# Fitting a nanobody to the charged loops of Lrrc39

The site on zebrafish leucine-rich repeat-containing protein 39 (Lrrc39) is a patch of loops rich in acidic, basic and amide side chains. Water already suits these groups, so a binder that covers them must offer replacement partners. Every judgment of binding here rests on computed structures and rankings, with nothing measured.

Target sequence: MTGVTVCCGTVNSIKALWETRIKKTKDDLKKEKEQKDRRAVGRLTGAWEDRIILAKLKEKIVTEEGRVILRIEKEEWKTLPPALVQLSQIQEWQLHRIGLQRIPRFISSFQSLIVLDLSRNSVTEIPKEIGKLTRLRELLLSYNRVSYVPEELGCCENLEKLELAMNRDLDELPTQLSNLKKLSHLDLSMNQFTTIPDCVVNLPSLEWLDMGSNILETLPDNIHRMEKLHTLWLPRNELEYLPDNISRMKSLDTLVLSKNKLRDIPPLMEGMSNLRFVNFRDNPLTYDVTLPDLNEDVEEEENDREMFGREFMNFYIQEARKRGSQNFTSVLNVMLEGVSETA

Starting nanobody: EVQVVESGGGLVQPGGSLRLSCAASGFTFSSGLYAMAWYRQAPGNQHERVAIIAYKGNTSYRDSVKGRFTISRDNAKNTGYLQMNSLKSEDTAVYYCATRYWLQTGWRPELDYWGQGTQVTVSS

Predicted complex (target, then binder):
């Protein structure tokens, strides 16, 4: 602990601040006794306290690459004082591990905010006033206690990045989230989602989605509507099958499906020419298949094999066709011809 | 020390109903850390998830039981339920209650607690 706190400090820090206030107040009151204005005493004490708090907050302001940043880390601030509103030109809040319990409703005064990073705190709700922050590009609330997302978040029309990982009991999103036309990065991992919400599937610019460590059993049949999605993290769910339409996700580069309940791999996935990393590790696939030992493939990246890579996927699909699916034969032949031209 | 115990299984005719209970001890559902699920296993088959309920009440059901089964939980009593209506012979299986636990401090570890199972038999 730094020993410098404003509202949520240690008992010793709070006592020191009070003692400084009392001394300063007494000095100020001495000057004002000559003026004999009793009505100002209470206001002067409050104004002096605000100046101390504001001075402490100003010490936390840094400027980096032309941005004005409020940066506080590993210092206890369970609440943020209203005096902070006097610094409404701040463009980024970077407040980590400070024990923050609420995003203050006066957040709406910070119209210049581009980044609101409150990761690893104790925030329980996102206030509706968040919707007033129309310049906001990044909202980072991973490792908090948020259980509801207000519909007003859909008003943050410039939002590009939303992280809500490890909020533990978060299990739904408002339909208005689909109004976020610029949202490209969404982290919903380590929560209790039972499905990918329709509002997520309808995000037109989404490029990166993590829903790992949730409780998904299926994916929506319309998953292919996420036309710009490059990266999809779904490890540690209970997916039993993938919808056939996953093969229509033309931008998909990285697909992580480890530690699920998948029994087979859709054969049309051989045709996914942009798919570079795919991971089926720790799934109860119907056929027990082992990649041949590498003798001469020195040019393949180790990452592909570590994640079960595209090589494993294609080998599995070929072996599944050989071992028994008569009805798969024509579909697999088309897919195998397409996959053999992989980059 | 952590246990989940199923009850409520039995023999029932097609079209009948049963209500399964899952009592948990050694932890609390009220912590917001646990989803609760029902799985089943018929002879010769693998476990399949029948239904799951998140802490806040969102549910998901296997297609074959949608509209017939209802999962619920009472967080104050540390108990989950599976109401099974319009039972069919293909619903015959051992039914297991399981929890999925989210650690606050660990990187994606999970700790599932499983009951011993309760038999449900649907026969005419």
């Amino acid at each position: 602990m730094t020993g410098v706190t404003v509202c949520c400090g240690t008992v010793n820090s709070i006592k020191a601040l009070w003692e400084t206030r009392i001394k300063k107040t007494k000095d100020d009151l001495k000057k004002e006794k000559e003026q004999k204005d009793r009505r100002a005493v209470g206001r002067l004490t409050g104004a002096w306290e605000d100046r101390i708090i504001l001075a402490k907050l100003k010490e936390k302001i840094v400027t980096e690459e032309g941005r004005v940043i409020l940066r506080i880390e590993k210092e206890e601030w369970k609440t943020l004082p209203p005096a902070l509103v006097q610094l409404s030109q701040i463009q980024e809040w970077q407040l980590h591990r400070i024990g923050l319990q609420r995003i203050p409703r006066f957040i709406s005064s910070f119209q210049s905010l581009i980044v609101l990073d409150l990761s690893r705190n104790s925030v329980t709700e996102i206030p509706k006033e968040i919707g007033k922050l129309t310049r906001l590009r990044e909202l980072l609330l991973s490792y908090n206690r948020v259980s509801y997302v207000p519909e007003e978040l859909g008003c943050c029309e410039n939002l590009e990045k939303l992280e809500l990982a490890m909020n533990r009991d978060l299990d739904e999103l408002p339909t208005q989230l689909s109004n976020l036309k610029k949202l490209s990065h969404l982290d919903l991992s380590m929560n209790q989602f039972t499905t990918i919400p329709d509002c997520v599937v309808n995000l037109p610019s989404l490029e990166w989605l993590d829903m790992g460590s949730n409780i998904l059993e299926t994916l929506p049949d319309n998953i292919h509507r996420m036309e710009k999605l490059h990266t999809l993290w779904l490890p540690r769910n209970e997916l039993e099958y993938l919808p056939d339409n996953i093969s229509r996700m033309k931008s998909l580069d990285t697909l992580v499906l480890s530690k699920n309940k998948l029994r087979d791999i859709p054969p049309l996935m051989e045709g996914m020419s942009n798919l570079r990393f795919v991971n089926f590790r720790d799934n109860p696939l119907t056929y027990d298949v082992t990649l041949p030992d590498l003798n001469e493939d020195v040019e393949e990246e180790e990452n592909d094999r570590e994640m079960f890579g595209r090589e494993f996927m294609n080998f599995y699909i070929q072996e599944a066709r050989k071992r028994g699916s008569q009805n798969f034969t024509s579909v697999l032949n088309v897919m195998l011809e397409g996959v053999s031209e992989t980059a | 020390e952590v246990q989940v115990v199923e009850s409520g299984g039995g023999l029932v005719q097609p079209g009948g109903s049963l209500r399964l209970s899952c009592a948990a001890s050694g932890f609390t559902f009220s912590s917001g850390l646990y989803a609760m699920a029902w799985y089943r296993q018929a002879p010769g088959n693998q476990h399949e998830r029948v239904a799951i309920i998140a802490y806040k009440g969102n549910t998901s059901y296997r297609d074959s039981v949608k509209g017939r089964f209802t999962i619920s939980r009472d967080n104050a009593k540390n108990t989950g339920y599976l109401q099974m209506n319009s039972l069919k012979s293909e619903d015959t299986a051992v039914y297991y209650c399981a929890t999925r636990y989210w650690l606050q401090t660990g990187w994606r570890p999970e700790l599932d607690y499983w009951g011993q199972g309760t038999q449900v038999t649907v026969s005419s």

Numbering runs sequentially along each chain, without an antibody scheme. Every mutation is in the nanobody, and each variant is compared with the reference, the best design so far.

## Trial 1: Ser60→Leu/Arg100→Gln

Problem: How does Ser60→Leu/Arg100→Gln fare against the starting design?

Solution: It fares far worse in prediction. In the reference, CDR2 Ser60 rests against target Thr194, while CDR3 Arg100 touches target Ile215 and hydrogen-bonds to the backbones of Asn214 and Arg236. The variant cannot be placed reliably, and neither mutation can be blamed alone.

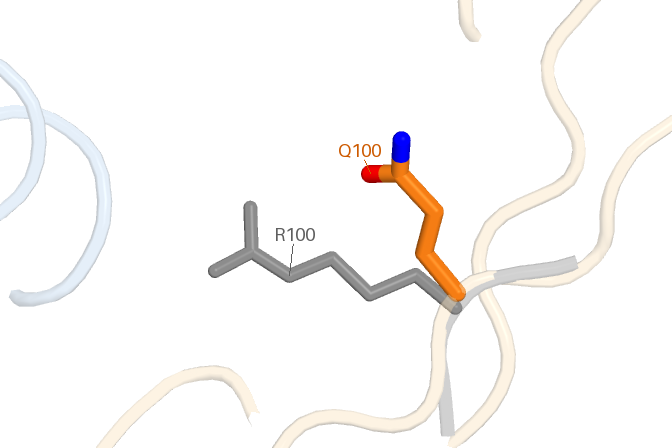
Arg100→Gln, with the old binder overlaid on the new pose; close-ups show old side chains in gray, new ones in orange and any target residues in blue. The close-ups each come from a single predicted structure, whose polar contacts are dashed; the text counts only contacts that most of the models share.

## Trial 2: Arg100→Lys/Gln104→Glu

Problem: Is binding lost with Arg100→Lys/Gln104→Glu?

Solution: No, a large gain is predicted, and this becomes the reference. Lys100 trades arginine's backbone hydrogen bonds for a salt bridge with target Glu238. CDR3 position 104 only grazes target Tyr143 and Met166 with either side chain. The new charge pair is a plausible cause, although the mutations are not tested separately.

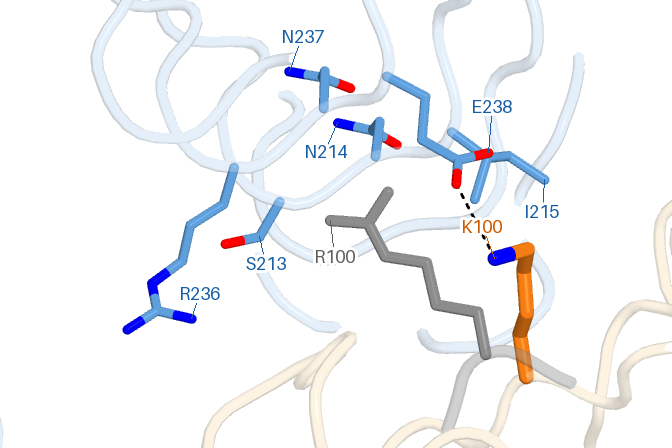
Arg100→Lys near target Asn214, Ile215, Arg236 and Glu238.

## Trial 3: Trp107→Met

Problem: Does Trp107→Met make this a weaker binder?

Solution: Yes, it is predicted to be weaker. CDR3 Trp107 lies against target Asn214, Ile215, Asn237 and Glu238, whereas methionine reaches only Ile215. A thin, flexible chain probably cannot replace the broad indole surface, so tryptophan stays.

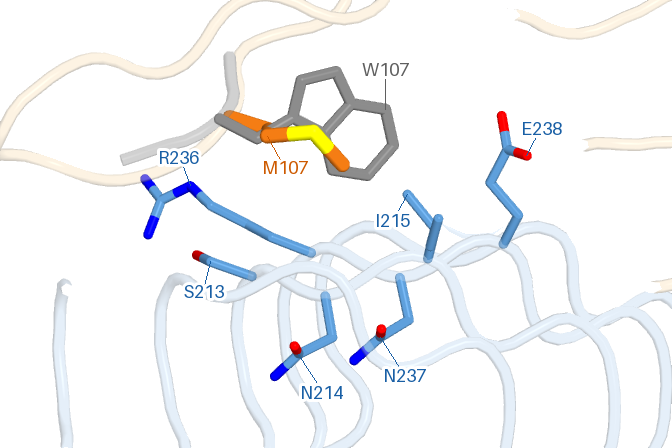
Trp107→Met near target Asn214, Ile215, Asn237 and Glu238.

## Trial 4: Lys56→Glu

Problem: Is Lys56→Glu tolerated without loss of affinity?

Solution: No, predicted affinity falls sharply. CDR2 Lys56 hydrogen-bonds to the backbone of target Ser147, touches Tyr148 and Asp169, and forms a salt bridge with Asp171. The variant has no dependable bound model, but a carboxylate here would likely repel both aspartates.

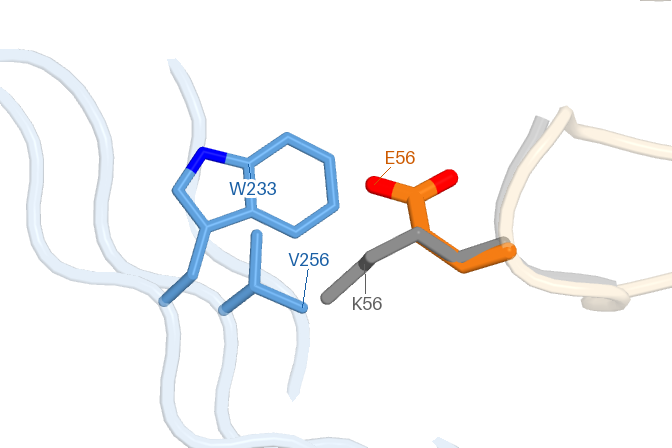
Lys56→Glu, with the old binder overlaid on the new pose and target Trp233 and Val256 drawn.

## Trial 5: Leu33→Ser

Problem: True or false: Leu33→Ser changes binding very little.

Solution: False; modelled binding improves, and Ser33 joins the reference. In CDR1, Leu33 sits against target Arg168 and Asp169. Serine keeps the arginine contact and hydrogen-bonds to the aspartate, suggesting that a polar partner suits this charged spot better than a hydrocarbon.

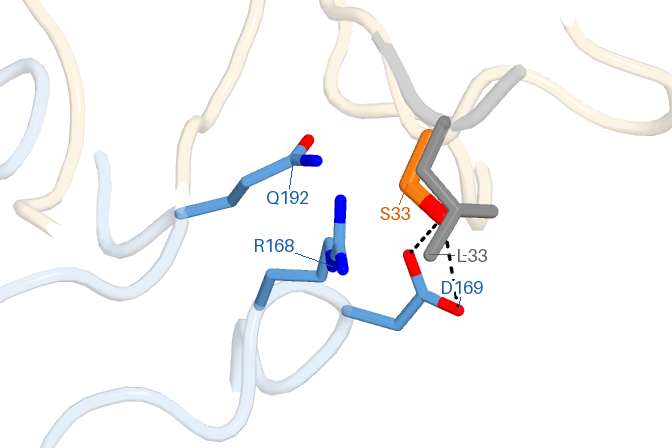
Leu33→Ser near target Arg168, Asp169 and Gln192.

## Trial 6: Glu110→Thr

Problem: Glu110→Thr would impair recognition of the target. True?

Solution: True, recognition is expected to suffer. CDR3 Glu110 only brushes target Arg236, and threonine makes no consistent contact. Elsewhere, CDR1 gains hydrogen bonds, while binder Trp102 and Trp107 each lose an interaction. Longer-range attraction to the arginine may matter, but the contacts give no clear explanation.

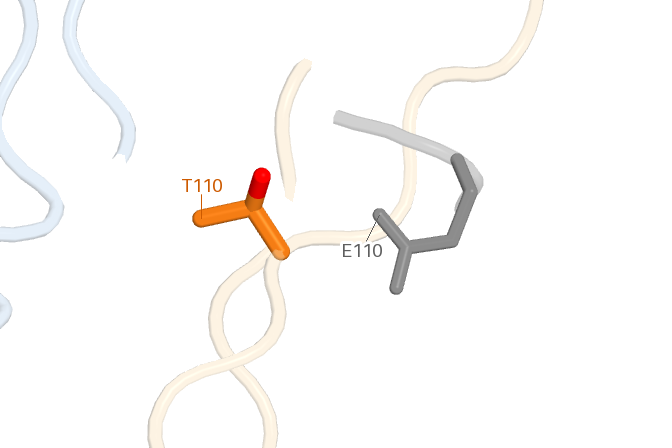
Glu110→Thr, with the old binder overlaid on the new pose.

## Trial 7: Ser33→Gly/Ala54→Ser

Problem: How does Ser33→Gly/Ala54→Ser compare with the reference?

Solution: It fares about equally in the computation, so the reference stands. Gly33 loses serine's contact with target Arg168 but hydrogen-bonds to Asp169 through its backbone. In CDR2, Ser54 keeps alanine's contacts with target Asp171 and Gln192 and adds a hydrogen bond to Asp171. A loss and a gain may cancel, or both may be minor.

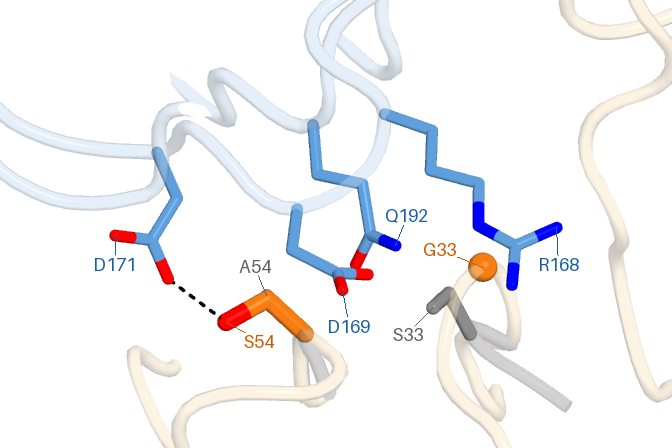
Ser33→Gly/Ala54→Ser near target Arg168, Asp169, Asp171 and Gln192.

## Trial 8: Ala54→Trp/Gly106→Met

Problem: Is binding lost with Ala54→Trp/Gly106→Met?

Solution: Yes, predicted binding declines steeply, and no convincing complex emerges. Ala54 fits against target Asp171 and Gln192, while CDR3 Gly106 skims target Met166 and Met190. Both replacements add considerable bulk, so crowding at either position could be responsible.

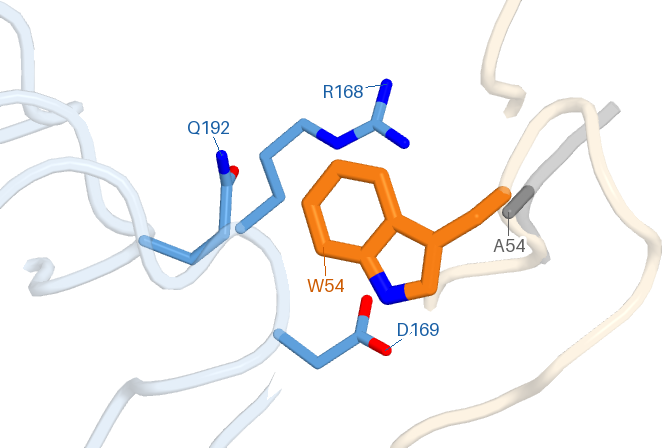
Ala54→Trp, with the old binder overlaid on the new pose and target Arg168, Asp169 and Gln192 drawn.

## Trial 9: Ala54→Thr/Ser60→Asn

Problem: Might Ala54→Thr/Ser60→Asn give a weaker binder?

Solution: Not weaker; it is predicted to be stronger, and both mutations carry forward. Thr54 retains alanine's contacts and hydrogen-bonds to target Asp171, while Asn60 touches target Thr194 as serine does. The Asp171 side chain also gains a salt bridge from binder Lys56 and a hydrogen bond from binder Asn58. This network may explain the gain, though neither mutation earns sole credit.

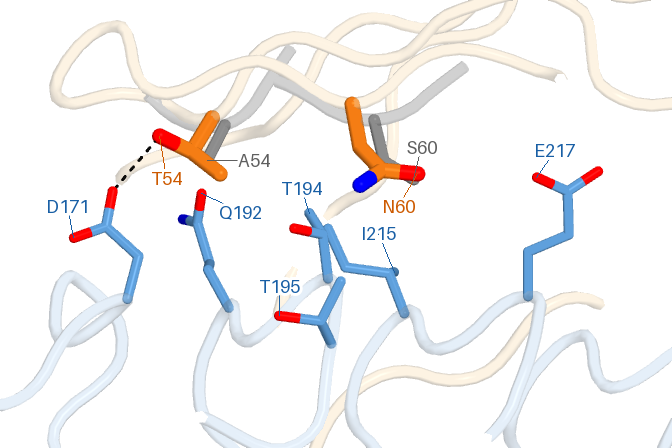
Ala54→Thr/Ser60→Asn near target Asp171, Gln192 and Thr194.

## Trial 10: Leu103→Met

Problem: Is Leu103→Met tolerated without loss of affinity?

Solution: Yes, computed affinity is essentially unchanged, and the reference stays. Either side chain at this CDR3 position scarcely reaches target Met166. Exchanging similarly sized hydrophobic groups at the rim presumably alters little.

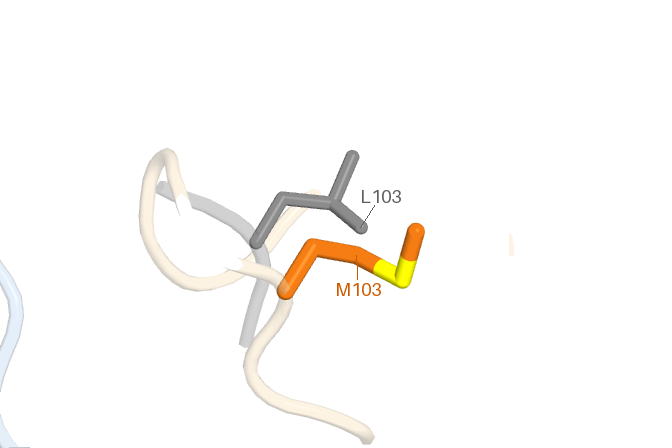
Leu103→Met in close-up.

## Trial 11: Thr54→Tyr

Problem: True or false: Thr54→Tyr makes little difference to binding.

Solution: False; predicted binding deteriorates greatly. Thr54 nestles against target Asp171 and Gln192, hydrogen-bonding to the former, whereas the tyrosine variant finds no reliable placement. Tyrosine also has a hydroxyl, but on a large ring that probably does not fit. This single mutation supports the size limit suspected with tryptophan.

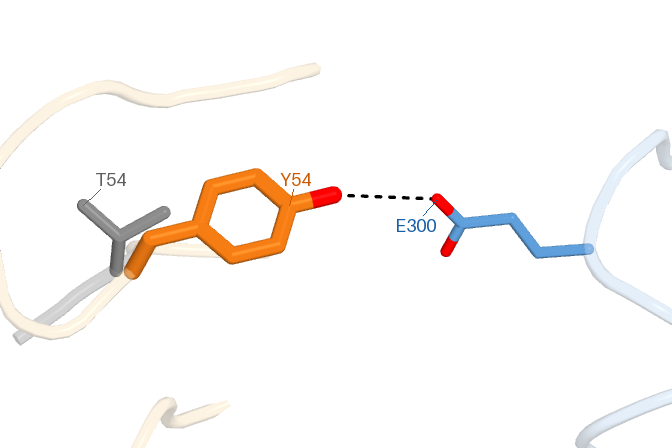
Thr54→Tyr, with the old binder overlaid on the new pose and target Glu300 drawn.

## Trial 12: Leu103→Ser

Problem: Leu103→Ser would impair recognition. True?

Solution: Not true; modelled recognition improves, making this the reference. Like leucine, Ser103 only grazes target Met166, and it now brushes Arg168 too. A small polar group may suit this edge, but the contacts do not explain the gain: binder Arg49 even loses its salt bridge with target Glu217.

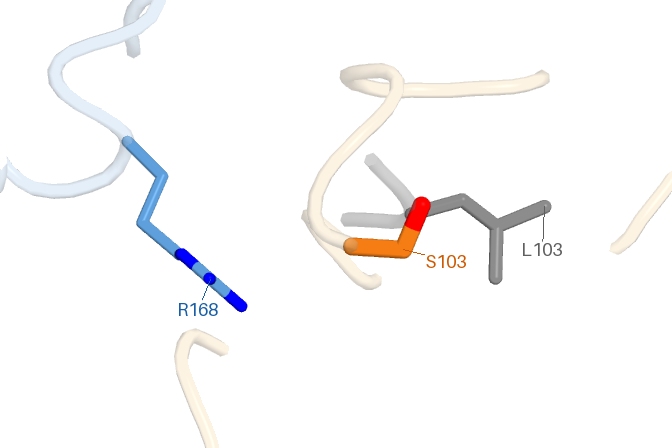
Leu103→Ser, with the old binder overlaid on the new pose and target Arg168 drawn.

## Trial 13: Thr54→Ser/Lys56→His

Problem: How does Thr54→Ser/Lys56→His fare against the reference?

Solution: It is predicted to fare far worse. Ser54 keeps the hydrogen bond to target Asp171 but loses contact with Gln192. His56 still touches target Ser147 and Asp169, yet lacks lysine's salt bridges with Asp171 and Glu172. Because histidine is mostly neutral, lost charge is the likelier cause, although the pairing prevents proof.

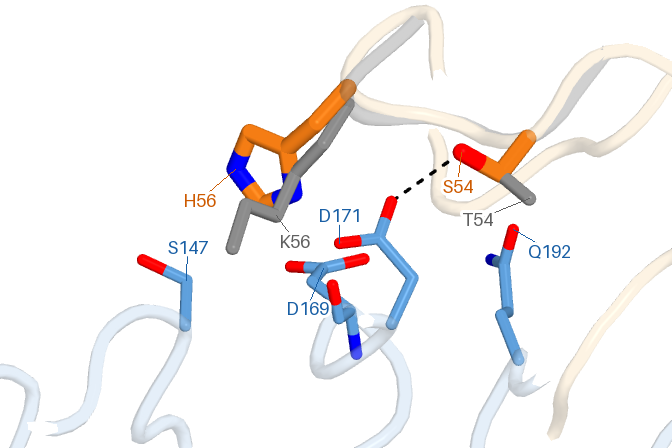
Thr54→Ser/Lys56→His, with the old binder overlaid on the new pose and target Ser147, Asp169, Asp171 and Gln192 drawn.

## Trial 14: Thr54→Ser/Tyr55→Asn

Problem: Is binding lost with Thr54→Ser/Tyr55→Asn?

Solution: No, predicted binding is preserved, and the reference stands. Here Ser54 keeps threonine's contacts. CDR2 Asn55, like tyrosine, touches target Asp169 and bonds through its backbone to Gln192; it also adds a hydrogen bond to Asp169. The ring appears dispensable, and tolerance of Ser54 further implicates His56 in the previous trial.

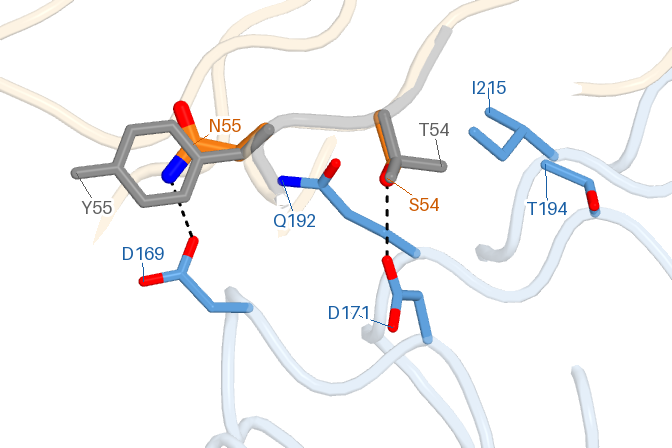
Thr54→Ser/Tyr55→Asn near target Asp169, Asp171 and Gln192.

## The best design

The variant from trial 12 ranks highest, far above the start, with a confidently predicted interface. It carries Leu33→Ser/Ala54→Thr/Ser60→Asn/Arg100→Lys/Leu103→Ser/Gln104→Glu.

Final nanobody: EVQVVESGGGLVQPGGSLRLSCAASGFTFSSGSYAMAWYRQAPGNQHERVAIITYKGNTNYRDSVKGRFTISRDNAKNTGYLQMNSLKSEDTAVYYCATKYWSETGWRPELDYWGQGTQVTVSS

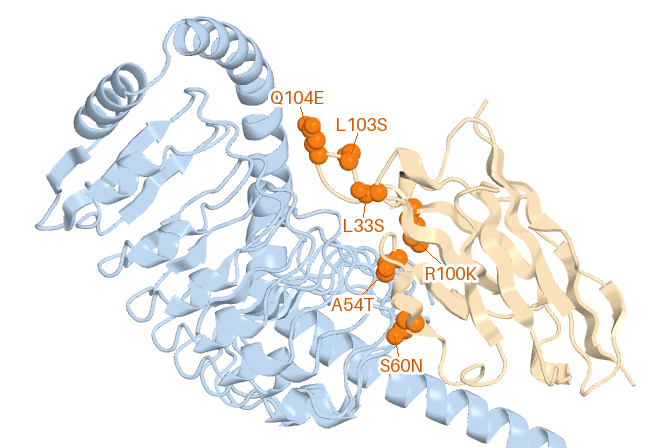
The final complex, with the target pale blue, the binder pale orange and side chains that differ from the start as orange spheres.

## What this target wants

The predictions favor positive charges facing the target's acids: binder Lys56 at Asp171 and Glu172, and binder Lys100 at Glu238. The framework adds support that no trial tests, with Tyr39 and Arg49 engaging target Glu238, and Arg62 pairing with target Glu217 and Glu240.

They also favor small hydrogen-bonding residues, binder Ser33 and Thr54, beside target Asp169 and Asp171 respectively. Broad aromatic surfaces cover the area around target Ile215, supplied by binder Trp107 and the unmutated Trp102. At the binder's rim, serine is preferred at 103 and glutamate at 110, for less certain reasons.

The modelled results argue against large rings at binder position 54, reversed or lost charge at 56, a slimmer side chain at 107, and leucine at 33 or 103.